# Side-chain changes in a nanobody designed against a minor capsid protein

The target was a minor capsid protein: MNANSPIPVFVLVHNVIVQETHNKSSPANSIYDDNQPTNHEINRVRVQPVNKKELSSQIPTIQGYNYILFIDRINSINQDNYLPQIDDTVIFDGQKHTITQISAVYSLEKEPHHWEVLLT

The starting nanobody, numbered sequentially along its chain, was: QVQLQESGGGLVQPGGSLRLSCAASGSIANSSWMGWYRQAPGKQREPVAISAEGGDSAYAEPVKGRFTISRDNAQNKVYLQMNSLKPEDTAVYYCWLFLPSTGRVSWGQGTQVTVSS

Modelled complex:
Amino acid sequence: MNANSPIPVFVLVHNVIVQETHNKSSPANSIYDDNQPTNHEINRVRVQPVNKKELSSQIPTIQGYNYILFIDRINSINQDNYLPQIDDTVIFDGQKHTITQISAVYSLEKEPHHWEVLLT
Amino acid sequence: QVQLQESGGGLVQPGGSLRLSCAASGSIANSSWMGWYRQAPGKQREPVAISAEGGDSAYAEPVKGRFTISRDNAQNKVYLQMNSLKPEDTAVYYCWLFLPSTGRVSWGQGTQVTVSS
């Protein structure tokens, strides 16, 4: 019998910072304008390399990414409750990566089971 | 649905070795995570070792250096080589499989490992 259960904390061994992309729709140059990126720390996540051999079964091929970031709804710690967006920057291991795709994965519940975030 | 069947358990002396095997029925993707949990009498089931895609492995602290997980995706199998066994390793060992693409988990029925003189 298959059970719907969170990604085990045992494999969620990484921490990342997601830099929210600034609002580009504002043209104003104001000293109150916060052009600084907003940083969101997300802990208990998993970052692993993409298995290039399996890409032949997944079309379209997403060239320009090398890693998948897994964020579990229950076991990951996302204090800001910020869902990463395409073109955000993810800082992992001192390296900056750009988000190229985000997928919510659903199982037996209405809420997503976890998110898969593709990184350059 | 993937079904899992463990084998290789048994009675072994302290300091001995066992190799557990887990066969998965059905097709498993290379992106699956497979591993082993164990449950000693009166305790909660705890992780032992997990093999993620790409050969990355994680081990529980009590078994580091003594246990080695490996997988054979062509045969749909995962193995746990257990060396230098101790009485505290006595437990039912469960094969575990997780499919990140679906959020689904499968458990085997378990195989008993007893380490006793």

All structures and effects described here were predicted by computation and judged at the binding interface, not measured.

## Round 1: E53T/A58E/S101G

In the binder's CDR2, E53 hydrogen-bonded to target N51 but sat near the like charge of target E54, and A58 rested on target F10. S101 in CDR3 only grazed target V105 and E116.

Predicted affinity increased greatly, and this variant became the current lead. E58 lay across target F10, V11 and V13 and replaced binder D56 as the salt-bridge partner of target R46. T53 made a backbone hydrogen bond with target Q48, while G101 stayed peripheral. Broader packing and relief of repulsion are plausible reasons, though no change was isolated.

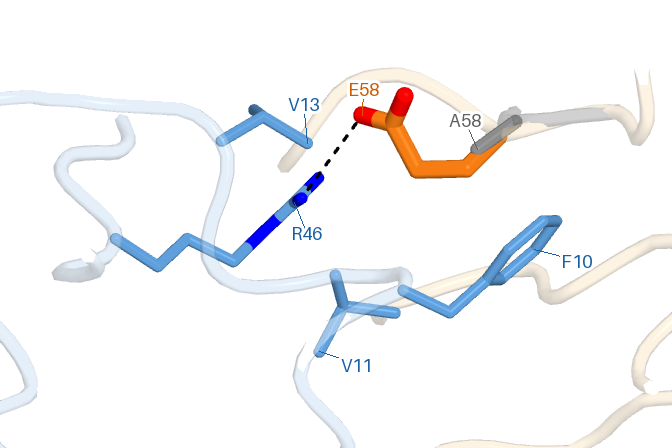
A58E, with the old side chain in gray, the new one in orange, and target F10, V11, V13 and R46 in blue. In every panel, a dashed line is a polar contact in that particular model; the text counts only contacts that most of the models share.

## Round 2: S31I/T102P/V105D

Binder S31 in CDR1 had no steady contact. In CDR3, T102 made a backbone hydrogen bond with target S107, and V105 paired its backbone with target A3 while touching target S5.

The calculation disfavored the variant. Those hydrogen bonds disappeared, and all three new residues made only glancing contacts. A loosened CDR3 may explain the decrease.

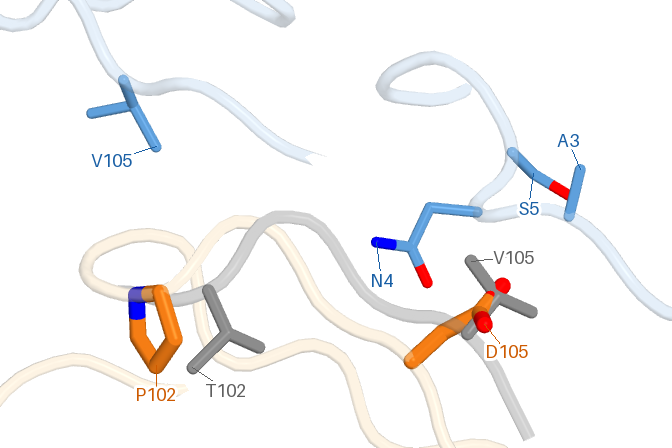
V105D and T102P with target A3, N4, S5 and V105.

## Round 3: V105E

Binder V105, still against target A3 and S5, was now changed alone. Predicted affinity increased, and E105 was carried forward. The backbone pairing with target A3 was lost, but the glutamate kept contact with target S5 and hydrogen-bonded to it. Its methylenes probably preserved some of the valine's packing while its carboxylate offered the serine a polar partner.

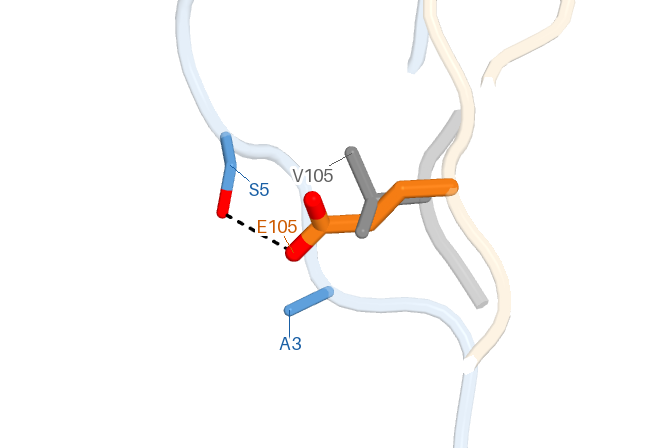
V105E with target A3 and S5.

## Round 4: D56N/E58D/Y59L

In CDR2, D56 had a backbone hydrogen bond with target R46, E58 joined that arginine to the target's F10, V11 and V13 patch, and Y59 brushed target F10.

Predicted affinity decreased sharply. D58 kept the salt bridge but left the hydrophobic patch, N56 made only faint contacts, and L59 had no steady partner. Aspartate is a methylene shorter than glutamate, so lost packing at 58 is a likely contributor, although the other changes may share the cost.

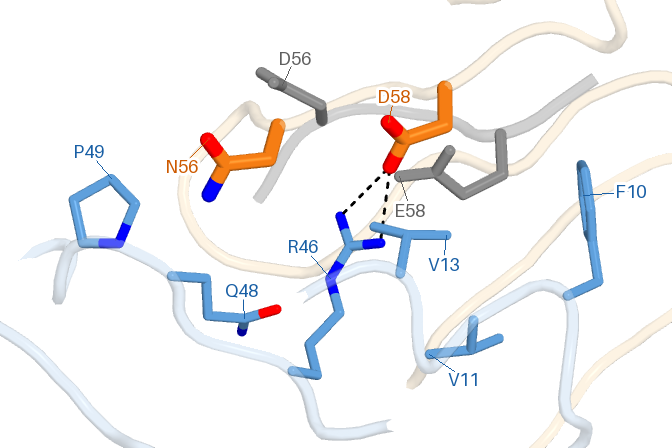
E58D and D56N with target F10, V11, V13, R46, Q48 and P49.

## Round 5: I50L/D56T/E105D

Binder I50 in CDR2 sat against the target's helical F10 and V11, D56 bonded to target R46 through the backbone, and E105 engaged target S5.

This combination was disfavored by the calculation. Each new residue kept its predecessor's partners, but D105 held only the hydrogen bond, without the packing, and binder E58 slipped off target V11. Small losses of fit may have added up.

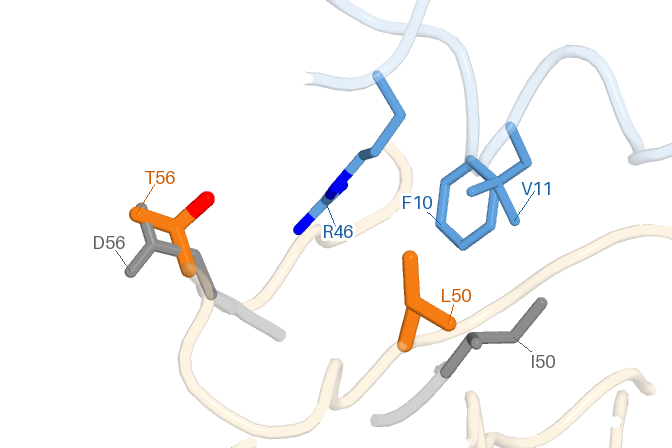
I50L and D56T with target F10, V11 and R46.

## Round 6: G103A

G103 in CDR3 made backbone hydrogen bonds with target S107 and H113. With alanine there, predicted affinity was essentially unchanged, and the current lead kept its glycine. The new methyl group met target H113, but the backbone bonds from binder positions 102 and 103 were lost, apparently an even trade.

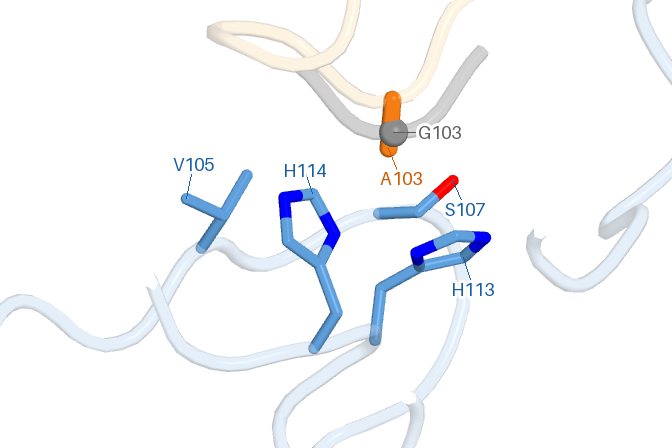
G103A with target V105, S107, H113 and H114.

## Round 7: T102R

Binder T102 had a backbone hydrogen bond with target S107. Arginine in its place decreased predicted affinity. R102 only skimmed target V105 and Y106, and elsewhere binder E58, W96 and F98 lost contact with target V13, P8 and I7, respectively, while other contacts formed. The backbone bond had also gone in round 6 without net cost, so this wider rearrangement may have mattered more.

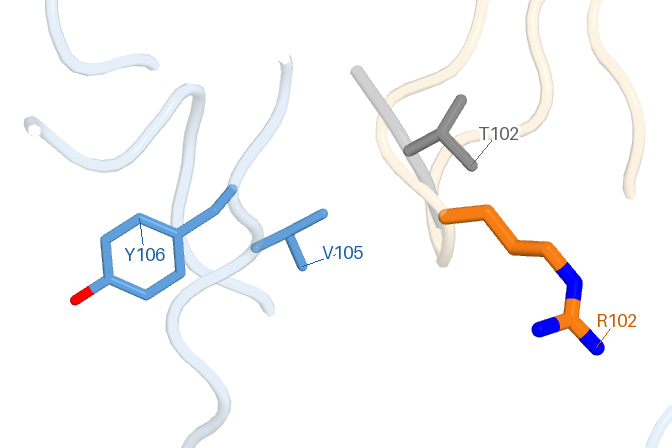
T102R with target V105 and Y106.

## Round 8: A52L/D56E/G103A

A52 in CDR2 scarcely reached target R46 and Q48. Binder D56 made a backbone hydrogen bond with target R46, as G103 did with target S107 and H113.

The calculation favored the variant, which became the current lead. L52 settled against target V11 and R46, E56 formed a salt bridge with that arginine and touched target P49, and A103 met target H113. Since G103A alone had been neutral, the gain probably came from one or both of the longer CDR2 side chains.

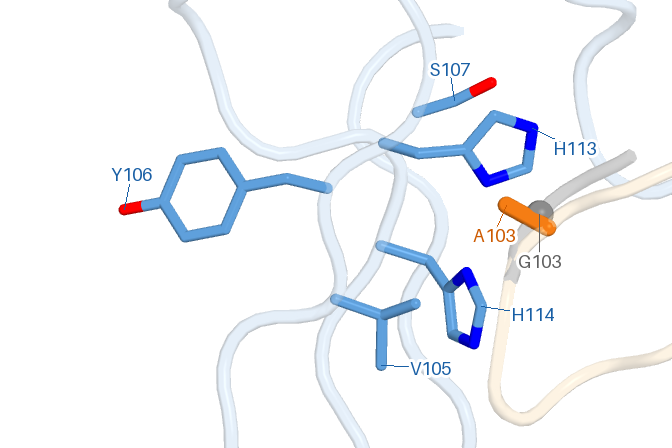
G103A with target V105, Y106, S107, H113 and H114.

## Round 9: W96V/A103V/E105T

Within CDR3, W96 lay against target P8, A103 touched target H113, and E105 hydrogen-bonded to target S5.

A large decrease in predicted affinity followed. V96 had no steady contact, and T105 only grazed target M1 and N2. V103 reached target S107 and H113, but binder F98 lost that histidine. Aromatic rings stack well on proline, so removing the tryptophan was plausibly costly, though it was not tested alone.

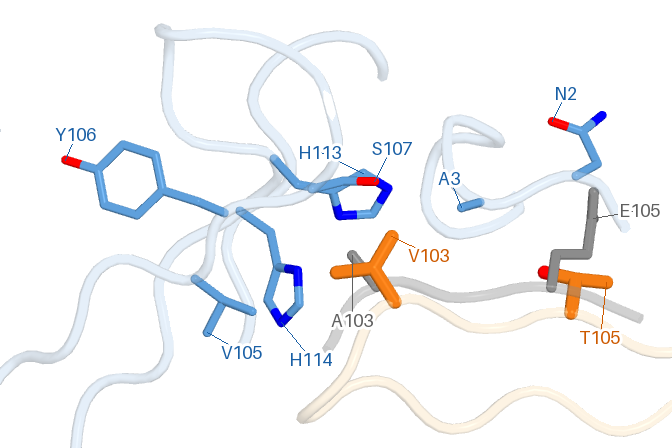
A103V and E105T with target N2, A3, V105, Y106, S107, H113 and H114.

## Round 10: L52Q

Binder L52 nestled against target V11 and R46. Glutamine, similar in size but polar, was disfavored by the calculation. Q52 lay against target Q48 instead, and binder E56 lost both its salt bridge with target R46 and its contact with target P49. The leucine seems to have supplied nonpolar packing and helped position the rest of CDR2.

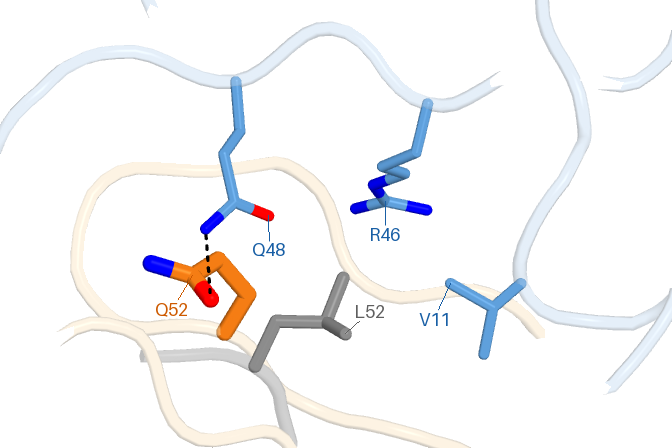
L52Q with target V11, R46 and Q48.

## Round 11: L52F/G54E/F98Y

Binder L52 contacted target V11 and R46, G54 lay lightly against target Q48 and P49, and F98 rested on target I7 and H113.

Predicted affinity decreased. This happened even though Y98 gained hydrogen bonds to target H113 and the backbone of target S5, and binder E54 bonded to target N51. The new glutamate sat near the target's own E54, and while F52 kept the leucine's partners, binder I50 lost target V11. Repulsion or crowding may have outweighed the added bonds.

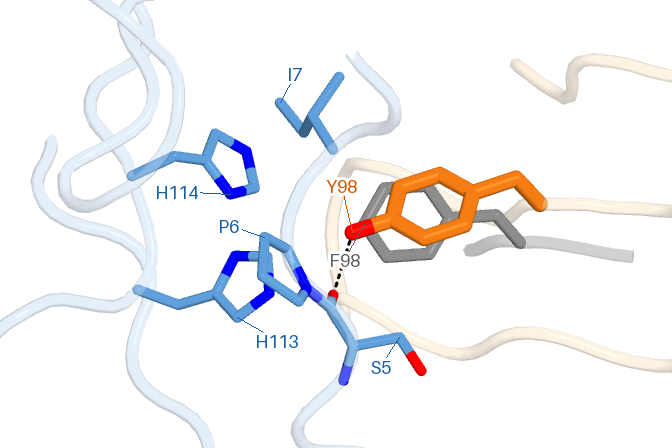
F98Y with target S5, P6, I7, H113 and H114.

## Round 12: G54L

Binder G54, at the edge of target Q48 and P49, was next replaced by leucine alone. The calculation showed no clear preference, and the current lead stood. L54 spread along target P49, V50 and N51, and the contacts do not explain why this added packing brought no benefit.

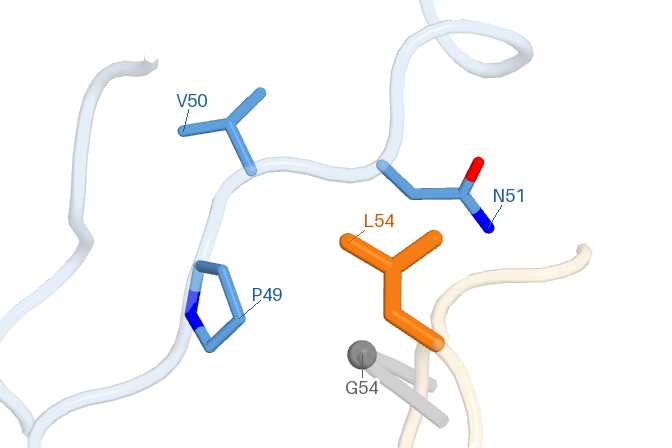
G54L with target P49, V50 and N51, the old binder laid onto the new pose.

## Round 13: A103D

The methyl group of binder A103 touched target H113. Predicted affinity decreased when it became aspartate. D103 kept that contact and added packing and a hydrogen bond with target S107, so the contacts alone do not account for the result. Stripping water from a carboxylate may have cost more than the bond returned.

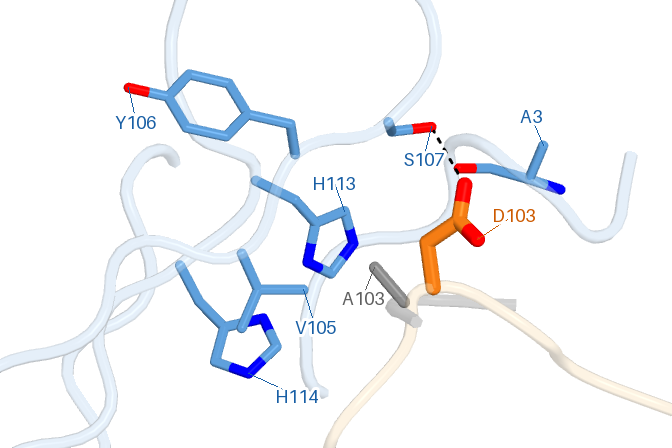
A103D with target A3, V105, Y106, S107, H113 and H114.

## Round 14: W33R/L52F/A103G

W33 in CDR1 lay among target I7, V11 and F70 and hydrogen-bonded to target Q48. Binder L52 touched target V11 and R46, and A103 touched target H113.

The calculation strongly disfavored this variant and could not place it reliably on the target, leaving no new contacts to interpret. Putting a charge where an indole had met hydrophobic residues is the likeliest cause, since F52 and G103 had each appeared without such a collapse, but W33R was not isolated.

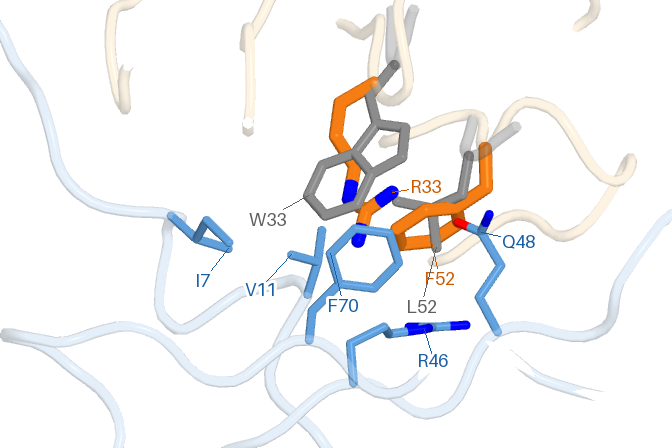
W33R and L52F with target I7, V11, R46, Q48 and F70, the variant laid onto the earlier design's pose.

## Round 15: G54A/Y59I/A103Q

Binder G54 just reached target Q48 and P49, Y59 brushed target F10, and A103 sat against target H113.

Together these changes decreased predicted affinity. A54 touched target P49, and I59 remained marginal. Q103 hydrogen-bonded to target S107 and the backbone of target Y106, and lay against target H113, which binder F98 lost. As with valine in round 9, a larger residue at 103 may have displaced the phenylalanine.

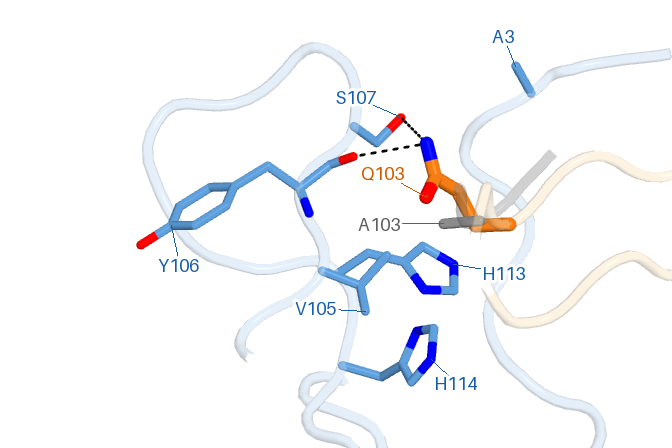
A103Q with target A3, V105, Y106, S107, H113 and H114.

## Round 16: L52G/T53I/G101I

Binder L52 covered target V11 and R46, T53 hydrogen-bonded to target Q48, and G101 hardly met target V105 and E116.

The variant was disfavored by the calculation. G52 gave up the leucine's packing, I53 touched target Q48 without a hydrogen bond, and I101 stayed peripheral. The result fits the value of leucine seen in round 10, though losing the threonine hydroxyl may also have counted.

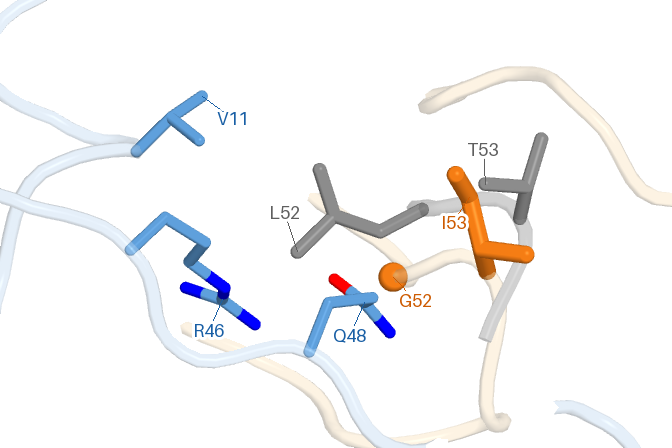
L52G and T53I with target V11, R46 and Q48.

## Round 17: G101R

Binder G101 had only slight contact with target V105 and E116. Arginine left predicted affinity about level and was not kept. R101 formed a salt bridge with target E116, but such a pair, if exposed to water, may barely repay the cost of ordering a flexible side chain.

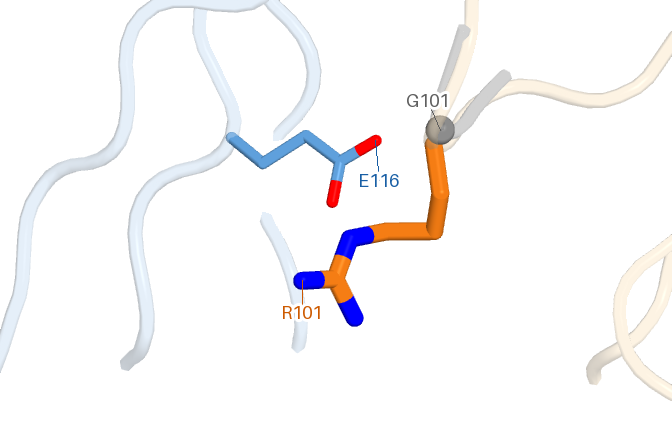
G101R with target E116.

## The final design: A52L/E53T/D56E/A58E/S101G/G103A/V105E

The best design overall came from round 8 and included the changes from rounds 1 and 3. Its predicted affinity was far above that of the starting nanobody, and its interface was modelled with confidence.

Its sequence was: QVQLQESGGGLVQPGGSLRLSCAASGSIANSSWMGWYRQAPGKQREPVAISLTGGESEYAEPVKGRFTISRDNAQNKVYLQMNSLKPEDTAVYYCWLFLPGTARESWGQGTQVTVSS

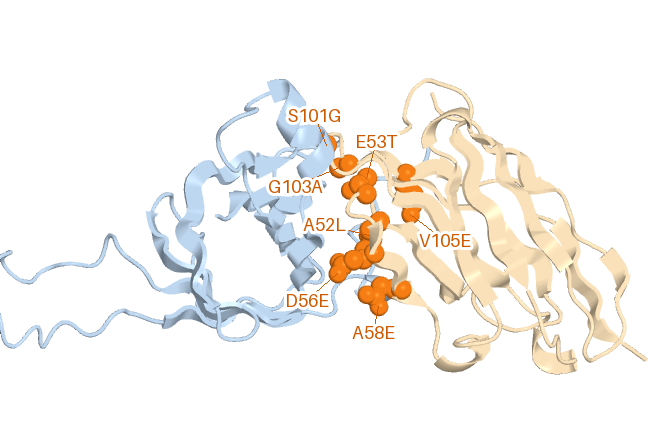
The whole final complex, with the target in pale blue, the binder in pale orange and the side chains that differ from the start as orange spheres.

## What this target wants from a binder

The predictions favored nonpolar cover for target I7, P8, F10, V11 and F70, supplied by binder W33, P47, I50, L52, W96, F98 and P100. Around target R46, the favored design had glutamates at binder positions 56 and 58, long enough to pack as well as pair charges, and threonine at 53 to bond with target Q48. Single changes gave the clearest support to leucine at binder position 52 and glutamate at 105, beside target S5. Binder position 103 was best kept as glycine or alanine.

The calculation disfavored binder Q52, R102 and D103 individually. Replacing W33 or W96, shortening E58 or E105, and placing an acid near target E54 also look worth avoiding, although that evidence came from combined changes. Added contacts at binder positions 54 and 101 brought no predicted gain, so the predictions favored preserving the central packing over collecting more contacts around it.